# Side-chain swaps in a minibinder for a Chloroflexota nucleotidyltransferase domain

Target sequence: MKAMALPRQTRARPRGFPPVAKTLPPAIERLVSELKPEKIILFGSYAYGEPTPDSDVDLLIVMRTRAKAIERYVAVSNILYPRDFPVDIIVKTPKEIKDAARKKSNFFLREIMAKGKVLYERPR

Starting minibinder: MITDEFLQLAASKLDYIPEVFPRFVYGVEKGEKEEEKEAFKELVKYVKAFLRFLEEKKEELENE

The target is a nucleotidyltransferase domain-containing protein from Chloroflexota, possibly just one domain of it. The binder's first helix lies across the target's strand residues Asp88 to Lys92 and helical residues Ala69, Ile70 and Tyr73, while its second helix approaches the loop bearing target Asp54. Nothing here is measured: every structure and outcome is a prediction. Each candidate makes one swap in the parent, the best design so far.

## Tyrosine 16 to tryptophan

Q: What does a larger ring do at binder position 16?

A: Predicted affinity is about the same, so the parent stays. Tyr16 rests against target Arg83 and Pro86. Tryptophan also reaches target Phe17 and Phe85, and binder Glu19 meets Arg83, without evident benefit.

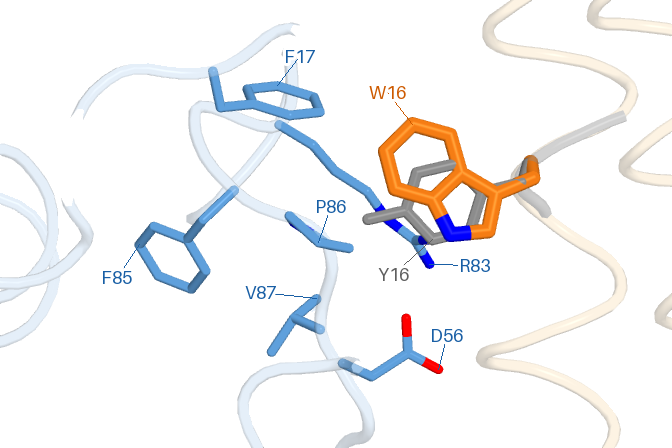
Tyrosine 16 to tryptophan near target Phe17, Arg83 and Pro86, with the old side chain gray, the new orange and the target blue. Throughout, dashed lines are the polar contacts of just the one model drawn; the description keeps to bonds found in a majority of the models.

## Serine 12 to methionine

Q: How does methionine fare in place of binder Ser12?

A: The predicted effect is strongly negative. Ser12 touches target Asp88 and hydrogen-bonds to the Ile89 backbone, while its own backbone bonds to target Arg83. Methionine yields no reliable binding arrangement, probably because space is tight.

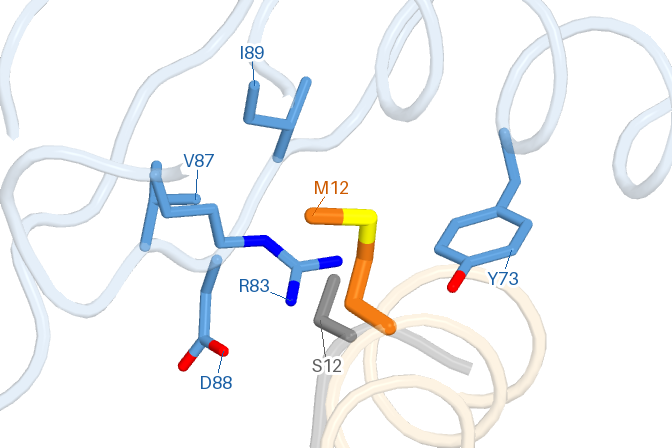
Serine 12 to methionine near target Arg83, Asp88 and Ile89.

## Leucine 7 to tyrosine

Q: What if binder Leu7 becomes aromatic?

A: Predicted affinity is far lower. Leu7 makes a hydrophobic contact with target Ile70, whereas the tyrosine candidate cannot be placed with confidence. A rigid, polar-tipped ring may fit this spot poorly.

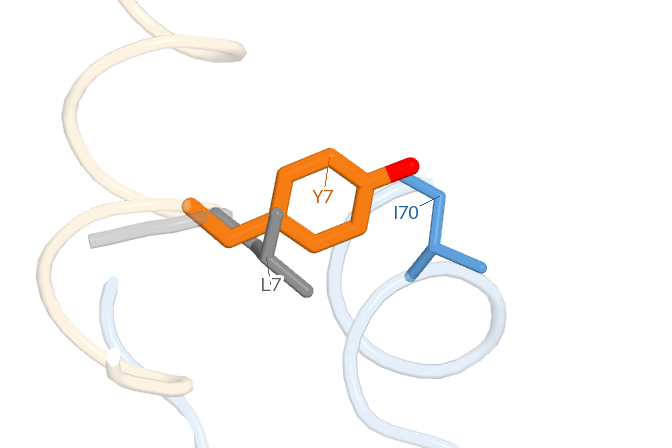
Leucine 7 to tyrosine beside target Ile70.

## Glutamine 8 to phenylalanine

Q: Can phenylalanine stand in for binder Gln8?

A: The swap is predicted to destabilize the complex greatly. Gln8 nestles against target Ala69, Ile90 and Val91, hydrogen-bonding to the backbones of Ala69 and Val91. Phenylalanine's ring cannot make those bonds, and no dependable pose emerges.

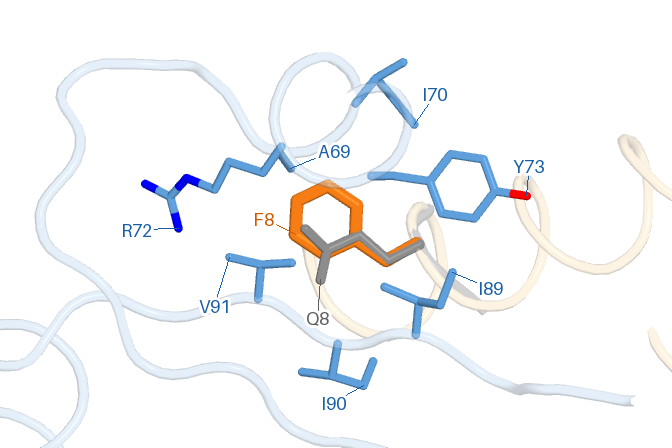
Glutamine 8 to phenylalanine, overlaid on the parent's pose near target Ala69, Ile90 and Val91.

## Leucine 9 to alanine

Q: What comes of shortening binder Leu9?

A: Predicted affinity is much lower. Leu9 lies against target Asp88 and Ile90. Alanine presumably leaves that stretch of strand uncovered, and the binder's position becomes uncertain.

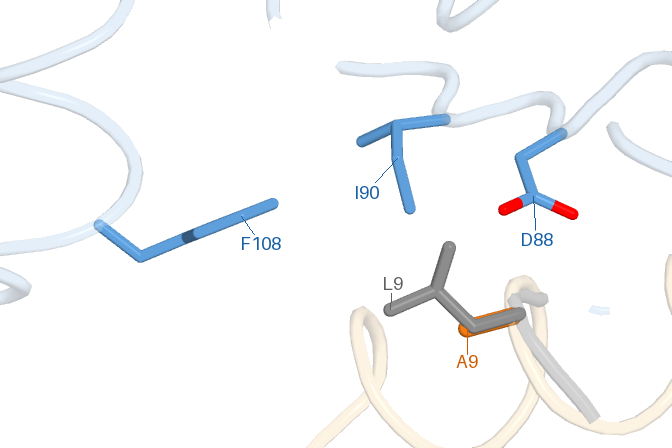
Leucine 9 to alanine near target Asp88 and Ile90.

## Glutamine 8 to glutamate

Q: How does an acid of the same shape behave at binder position 8?

A: The predicted effect is strongly negative, with no trustworthy pose. Glutamine's amide both donates and accepts hydrogen bonds. Glutamate only accepts, so it likely cannot reproduce the pairing with the target backbone.

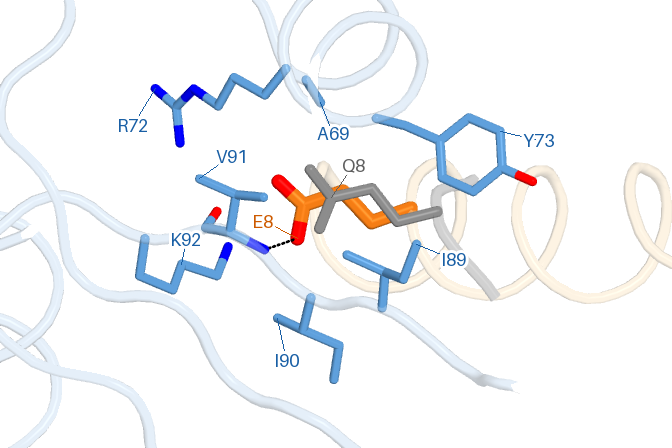
Glutamine 8 to glutamate near target Ala69 and Val91.

## Glutamine 8 to tryptophan

Q: And tryptophan at binder position 8?

A: Predicted affinity is far lower, and the docking is unresolved. The ring offers a hydrogen-bond donor, but probably lacks the shape to meet target Ala69 and Val91 as glutamine does.

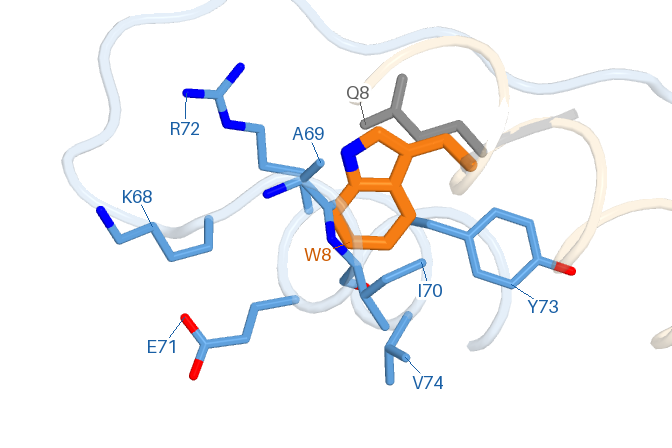
Glutamine 8 to tryptophan, overlaid on the parent's pose near target Ala69, Ile70 and Tyr73.

## Glutamine 8 to arginine

Q: What does arginine make of binder Gln8's site?

A: It is predicted to destabilize the complex severely, leaving no credible placement. Arginine is longer, charged and unable to accept hydrogen bonds, so it seems mismatched to the backbone groups that glutamine engages.

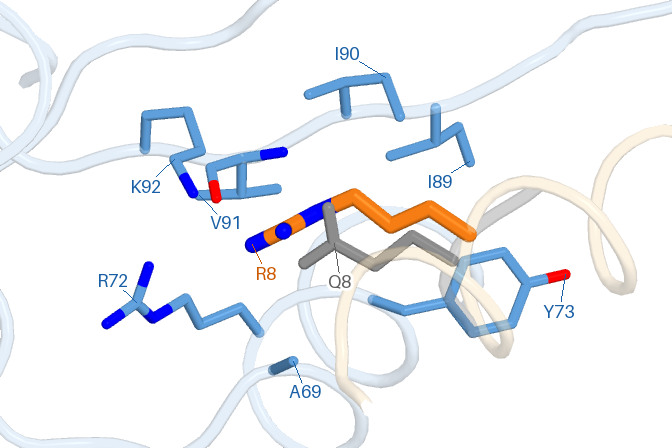
Glutamine 8 to arginine, overlaid on the parent's pose near target Ala69, Arg72 and Val91.

## Tyrosine 46 to arginine

Q: What happens with arginine at position 46, on the binder's second helix?

A: Predicted affinity is far higher, and this candidate becomes the parent. Tyr46 has no lasting target contact. Arg46 forms a salt bridge with target Asp56, hydrogen-bonds to the Asp54 backbone and leans on Pro86. Its long, positive side chain appears well suited to this acidic loop. Binder Glu19 also gains packing, a salt bridge and a backbone hydrogen bond with target Arg83.

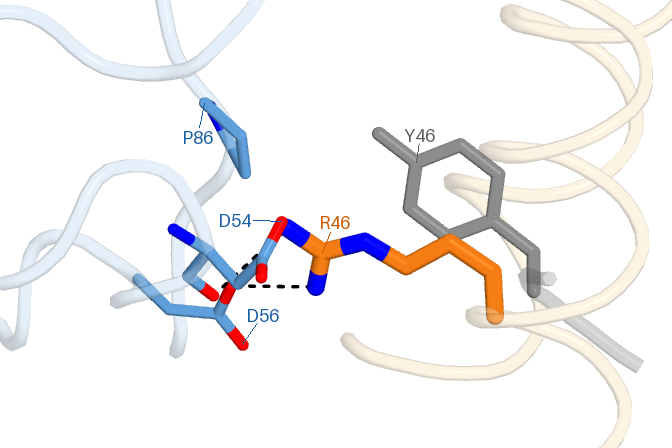
Tyrosine 46 to arginine near target Asp54, Asp56 and Pro86.

## Tyrosine 16 to tryptophan, with Arg46

Q: How does tryptophan at binder position 16 fare in the new parent?

A: Here the predicted effect is strongly negative. Trp16 keeps tyrosine's contacts with target Phe17 and Pro86 but loses Arg83. Binder Asp15 and Glu19 gain target Ser77 and Pro82, respectively. However, binder Arg46 loses Pro86 and its bond to the Asp54 backbone, and binder Lys45 stops packing against Asp54. The larger ring, tolerated earlier, may disturb Arg46's seating.

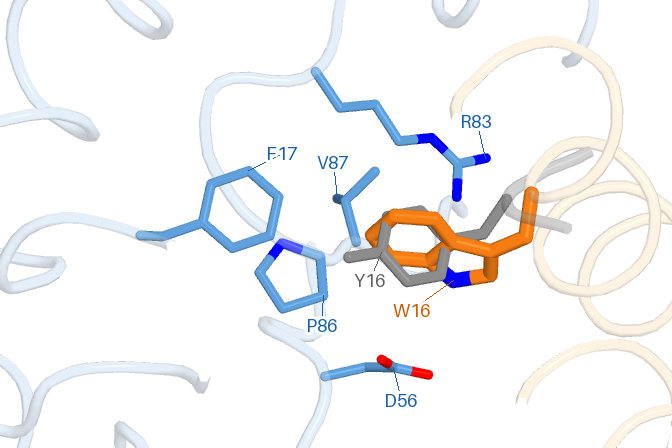
Tyrosine 16 to tryptophan near target Phe17, Asp56, Arg83 and Pro86.

## Aspartate 4 to proline

Q: What does proline do near the start of the binder's first helix?

A: Predicted affinity is essentially unchanged, and the parent stands. Asp4 touches target Ala69 but sits near the like-charged Glu96. Proline removes that charge yet only grazes target Ala69 and Lys92, so gain and loss may cancel.

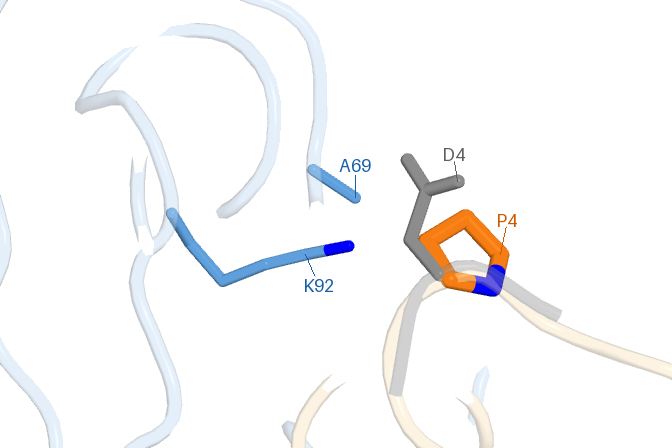
Aspartate 4 to proline near target Ala69 and Lys92.

## Proline 22 to glutamate

Q: What if binder Pro22, farther along that helix, becomes an acid?

A: The swap is predicted to stabilize the complex and is carried forward. Pro22 makes no consistent target contact, whereas Glu22 hydrogen-bonds to target Tyr81. That bond plausibly explains the gain, though removing a proline may also ease the helix.

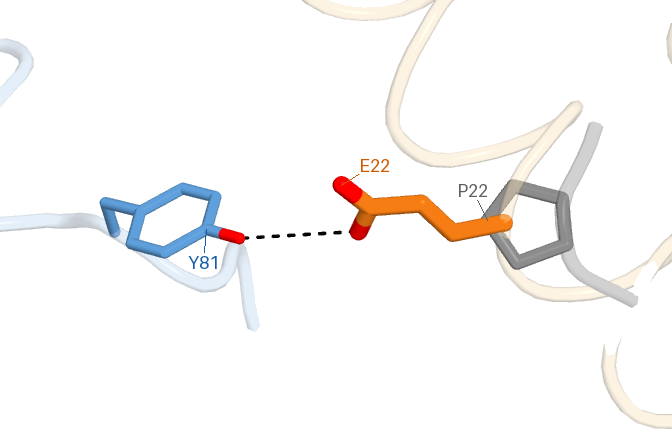
Proline 22 to glutamate beside target Tyr81.

## Serine 12 to arginine

Q: How does a positive charge fare at binder position 12, beside target Asp88?

A: Predicted affinity is far lower, and no convincing complex appears. As with methionine, a long side chain probably cannot fit where serine bonds to the target's Ile89 backbone, whatever its charge.

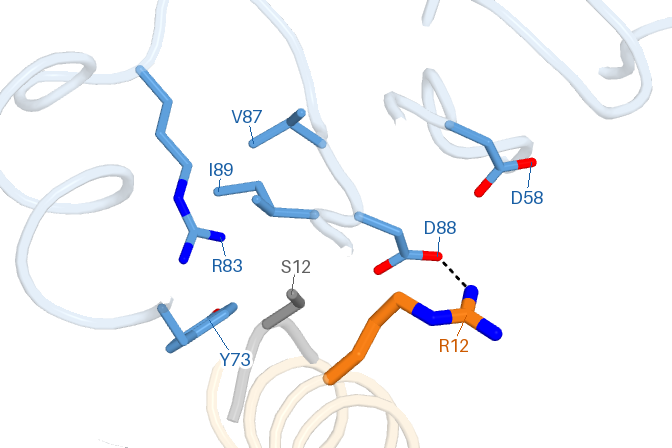
Serine 12 to arginine near target Asp58, Asp88 and Ile89.

## Glutamate 42 to leucine

Q: What follows from making binder Glu42 hydrophobic?

A: The predicted effect is neutral, so the swap is left behind. Glu42 lies near the like-charged target Asp54. Leucine removes that pairing and touches target Phe17, but binder Arg46 loses target Pro86, perhaps offsetting any benefit.

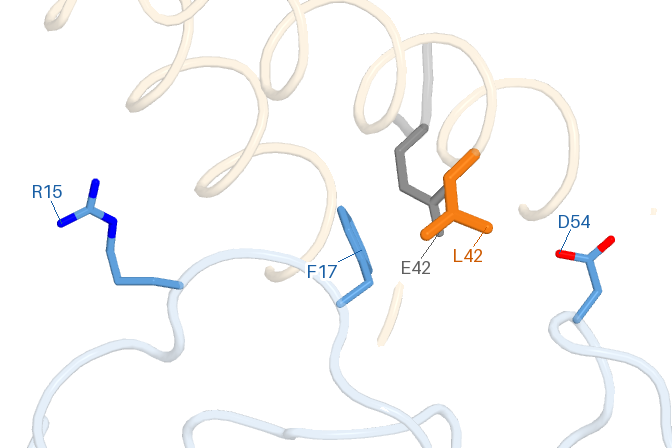
Glutamate 42 to leucine near target Arg15, Phe17 and Asp54.

## Glutamine 8 to lysine

Q: Can a slender, flexible lysine replace binder Gln8?

A: The predicted effect is strongly negative, and the pose is undetermined. Lysine donates hydrogen bonds but cannot accept them, again suggesting that the backbones of target Ala69 and Val91 call for a neutral amide.

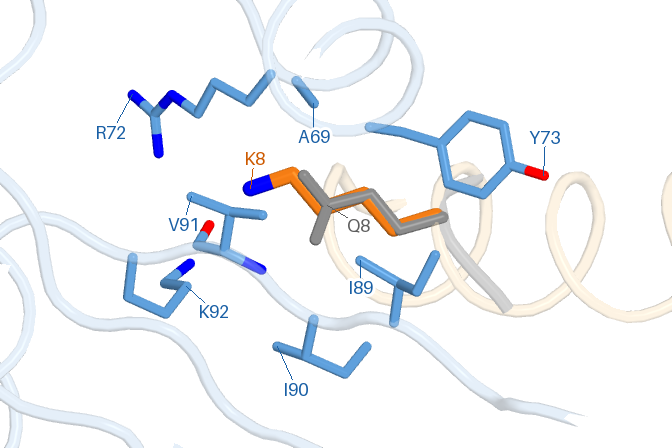
Glutamine 8 to lysine, overlaid on the parent's pose near target Ala69 and Val91.

## Leucine 9 to glutamine

Q: What about a polar residue of similar size at binder position 9?

A: Predicted affinity is much lower. Gln9 keeps leucine's contact with target Ile90 but loses Asp88. Taken with the alanine candidate, this suggests that the position needs both bulk and hydrophobicity.

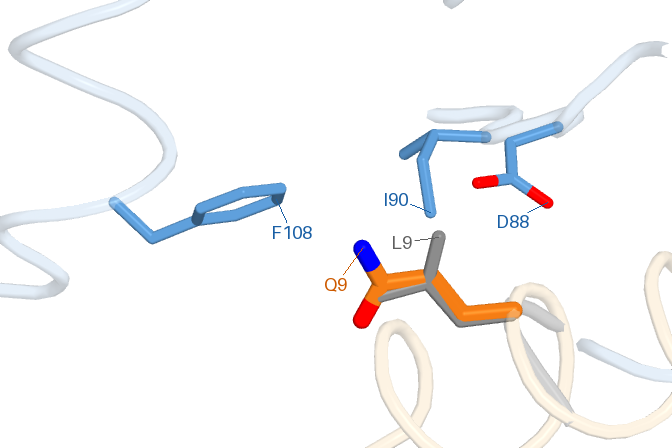
Leucine 9 to glutamine near target Asp88, Ile90 and Phe108.

## Lysine 30 to asparagine

Q: What does asparagine do late in the binder's first helix?

A: Predicted affinity hardly moves, and the parent is retained. Neither Lys30 nor Asn30 makes a sustained contact with the target.

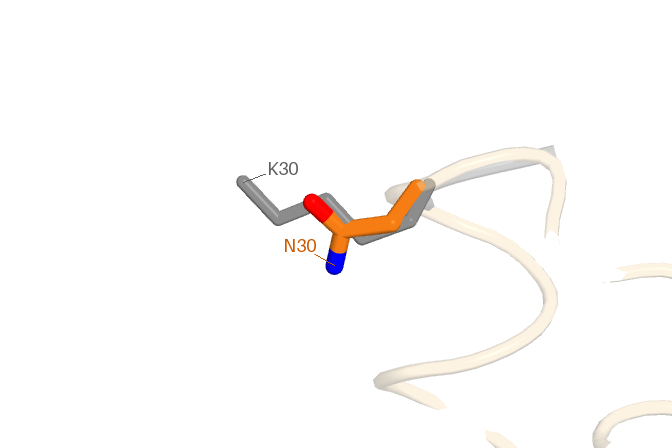
Lysine 30 to asparagine, with no target residue near enough to draw.

## Arginine 46 to tyrosine

Q: What happens when binder position 46 returns to tyrosine?

A: The reversal is predicted to destabilize the complex, so arginine stays. Tyrosine only brushes target Asp54, Asp56 and Pro86, giving up the salt bridge and backbone hydrogen bond. Binder Glu42 gains contact with target Arg15, apparently too little to compensate.

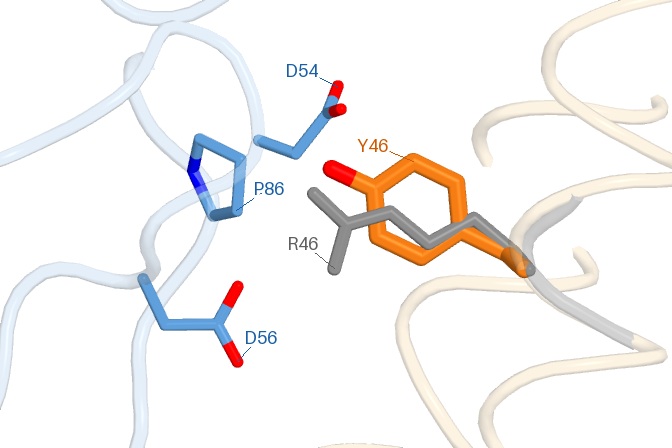
Arginine 46 to tyrosine near target Asp54, Asp56 and Pro86.

## Glutamate 5 to arginine

Q: What does reversing the charge of binder Glu5 do?

A: The predicted effect is strongly negative. Glu5 forms a salt bridge with target Lys92, hydrogen-bonds to Asn106 and lies against Ile90 and Phe108. Arginine keeps only Phe108, likely repelled by Lys92. Binder Arg46 also loses target Pro86 and the Asp54 backbone bond.

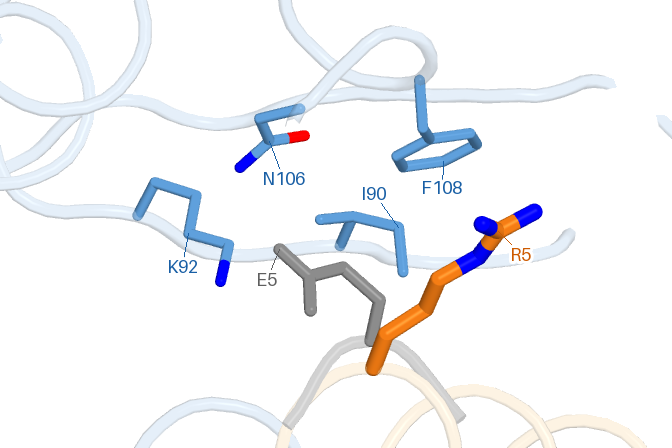
Glutamate 5 to arginine near target Ile90, Lys92, Asn106 and Phe108.

## What the predictions favor

The best design combines tyrosine 46 to arginine with proline 22 to glutamate. Its interface is modelled with confidence, and its predicted affinity is far higher than the starting design's.

Final sequence: MITDEFLQLAASKLDYIPEVFERFVYGVEKGEKEEEKEAFKELVKRVKAFLRFLEEKKEELENE

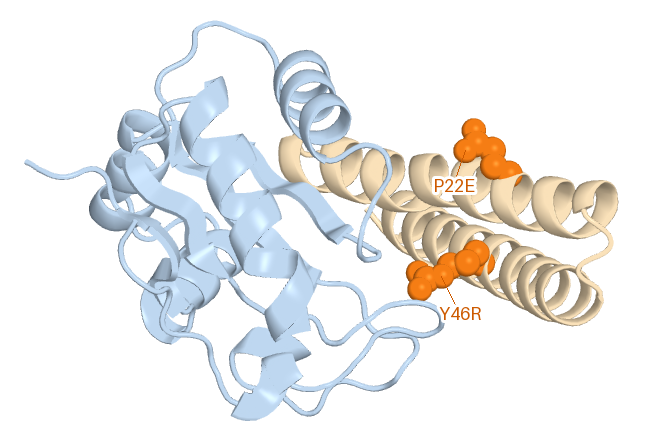
The final complex, with the target pale blue, the binder pale orange and the changed side chains as orange spheres.

On the binder's first helix, the predictions favor an acid at position 5 for target Lys92, leucines at 7 and 9 for target Ile70 and Ile90, glutamine at 8 for the target backbone, and a small serine at 12 against the strand. Binder Lys13 and Asp15, both untested, engage the target's Asp56 and Asp88 pair and Tyr73, respectively. Farther out, the predictions favor arginine at 46 for the target's acidic loop and glutamate at 22 for target Tyr81. Binder positions 4, 30 and 42 tolerate the swaps tried.

They argue against rings or charges at binder position 8, long side chains at 12, tyrosine at 7, a small or polar residue at 9, a positive charge at 5, and tryptophan at 16 alongside Arg46.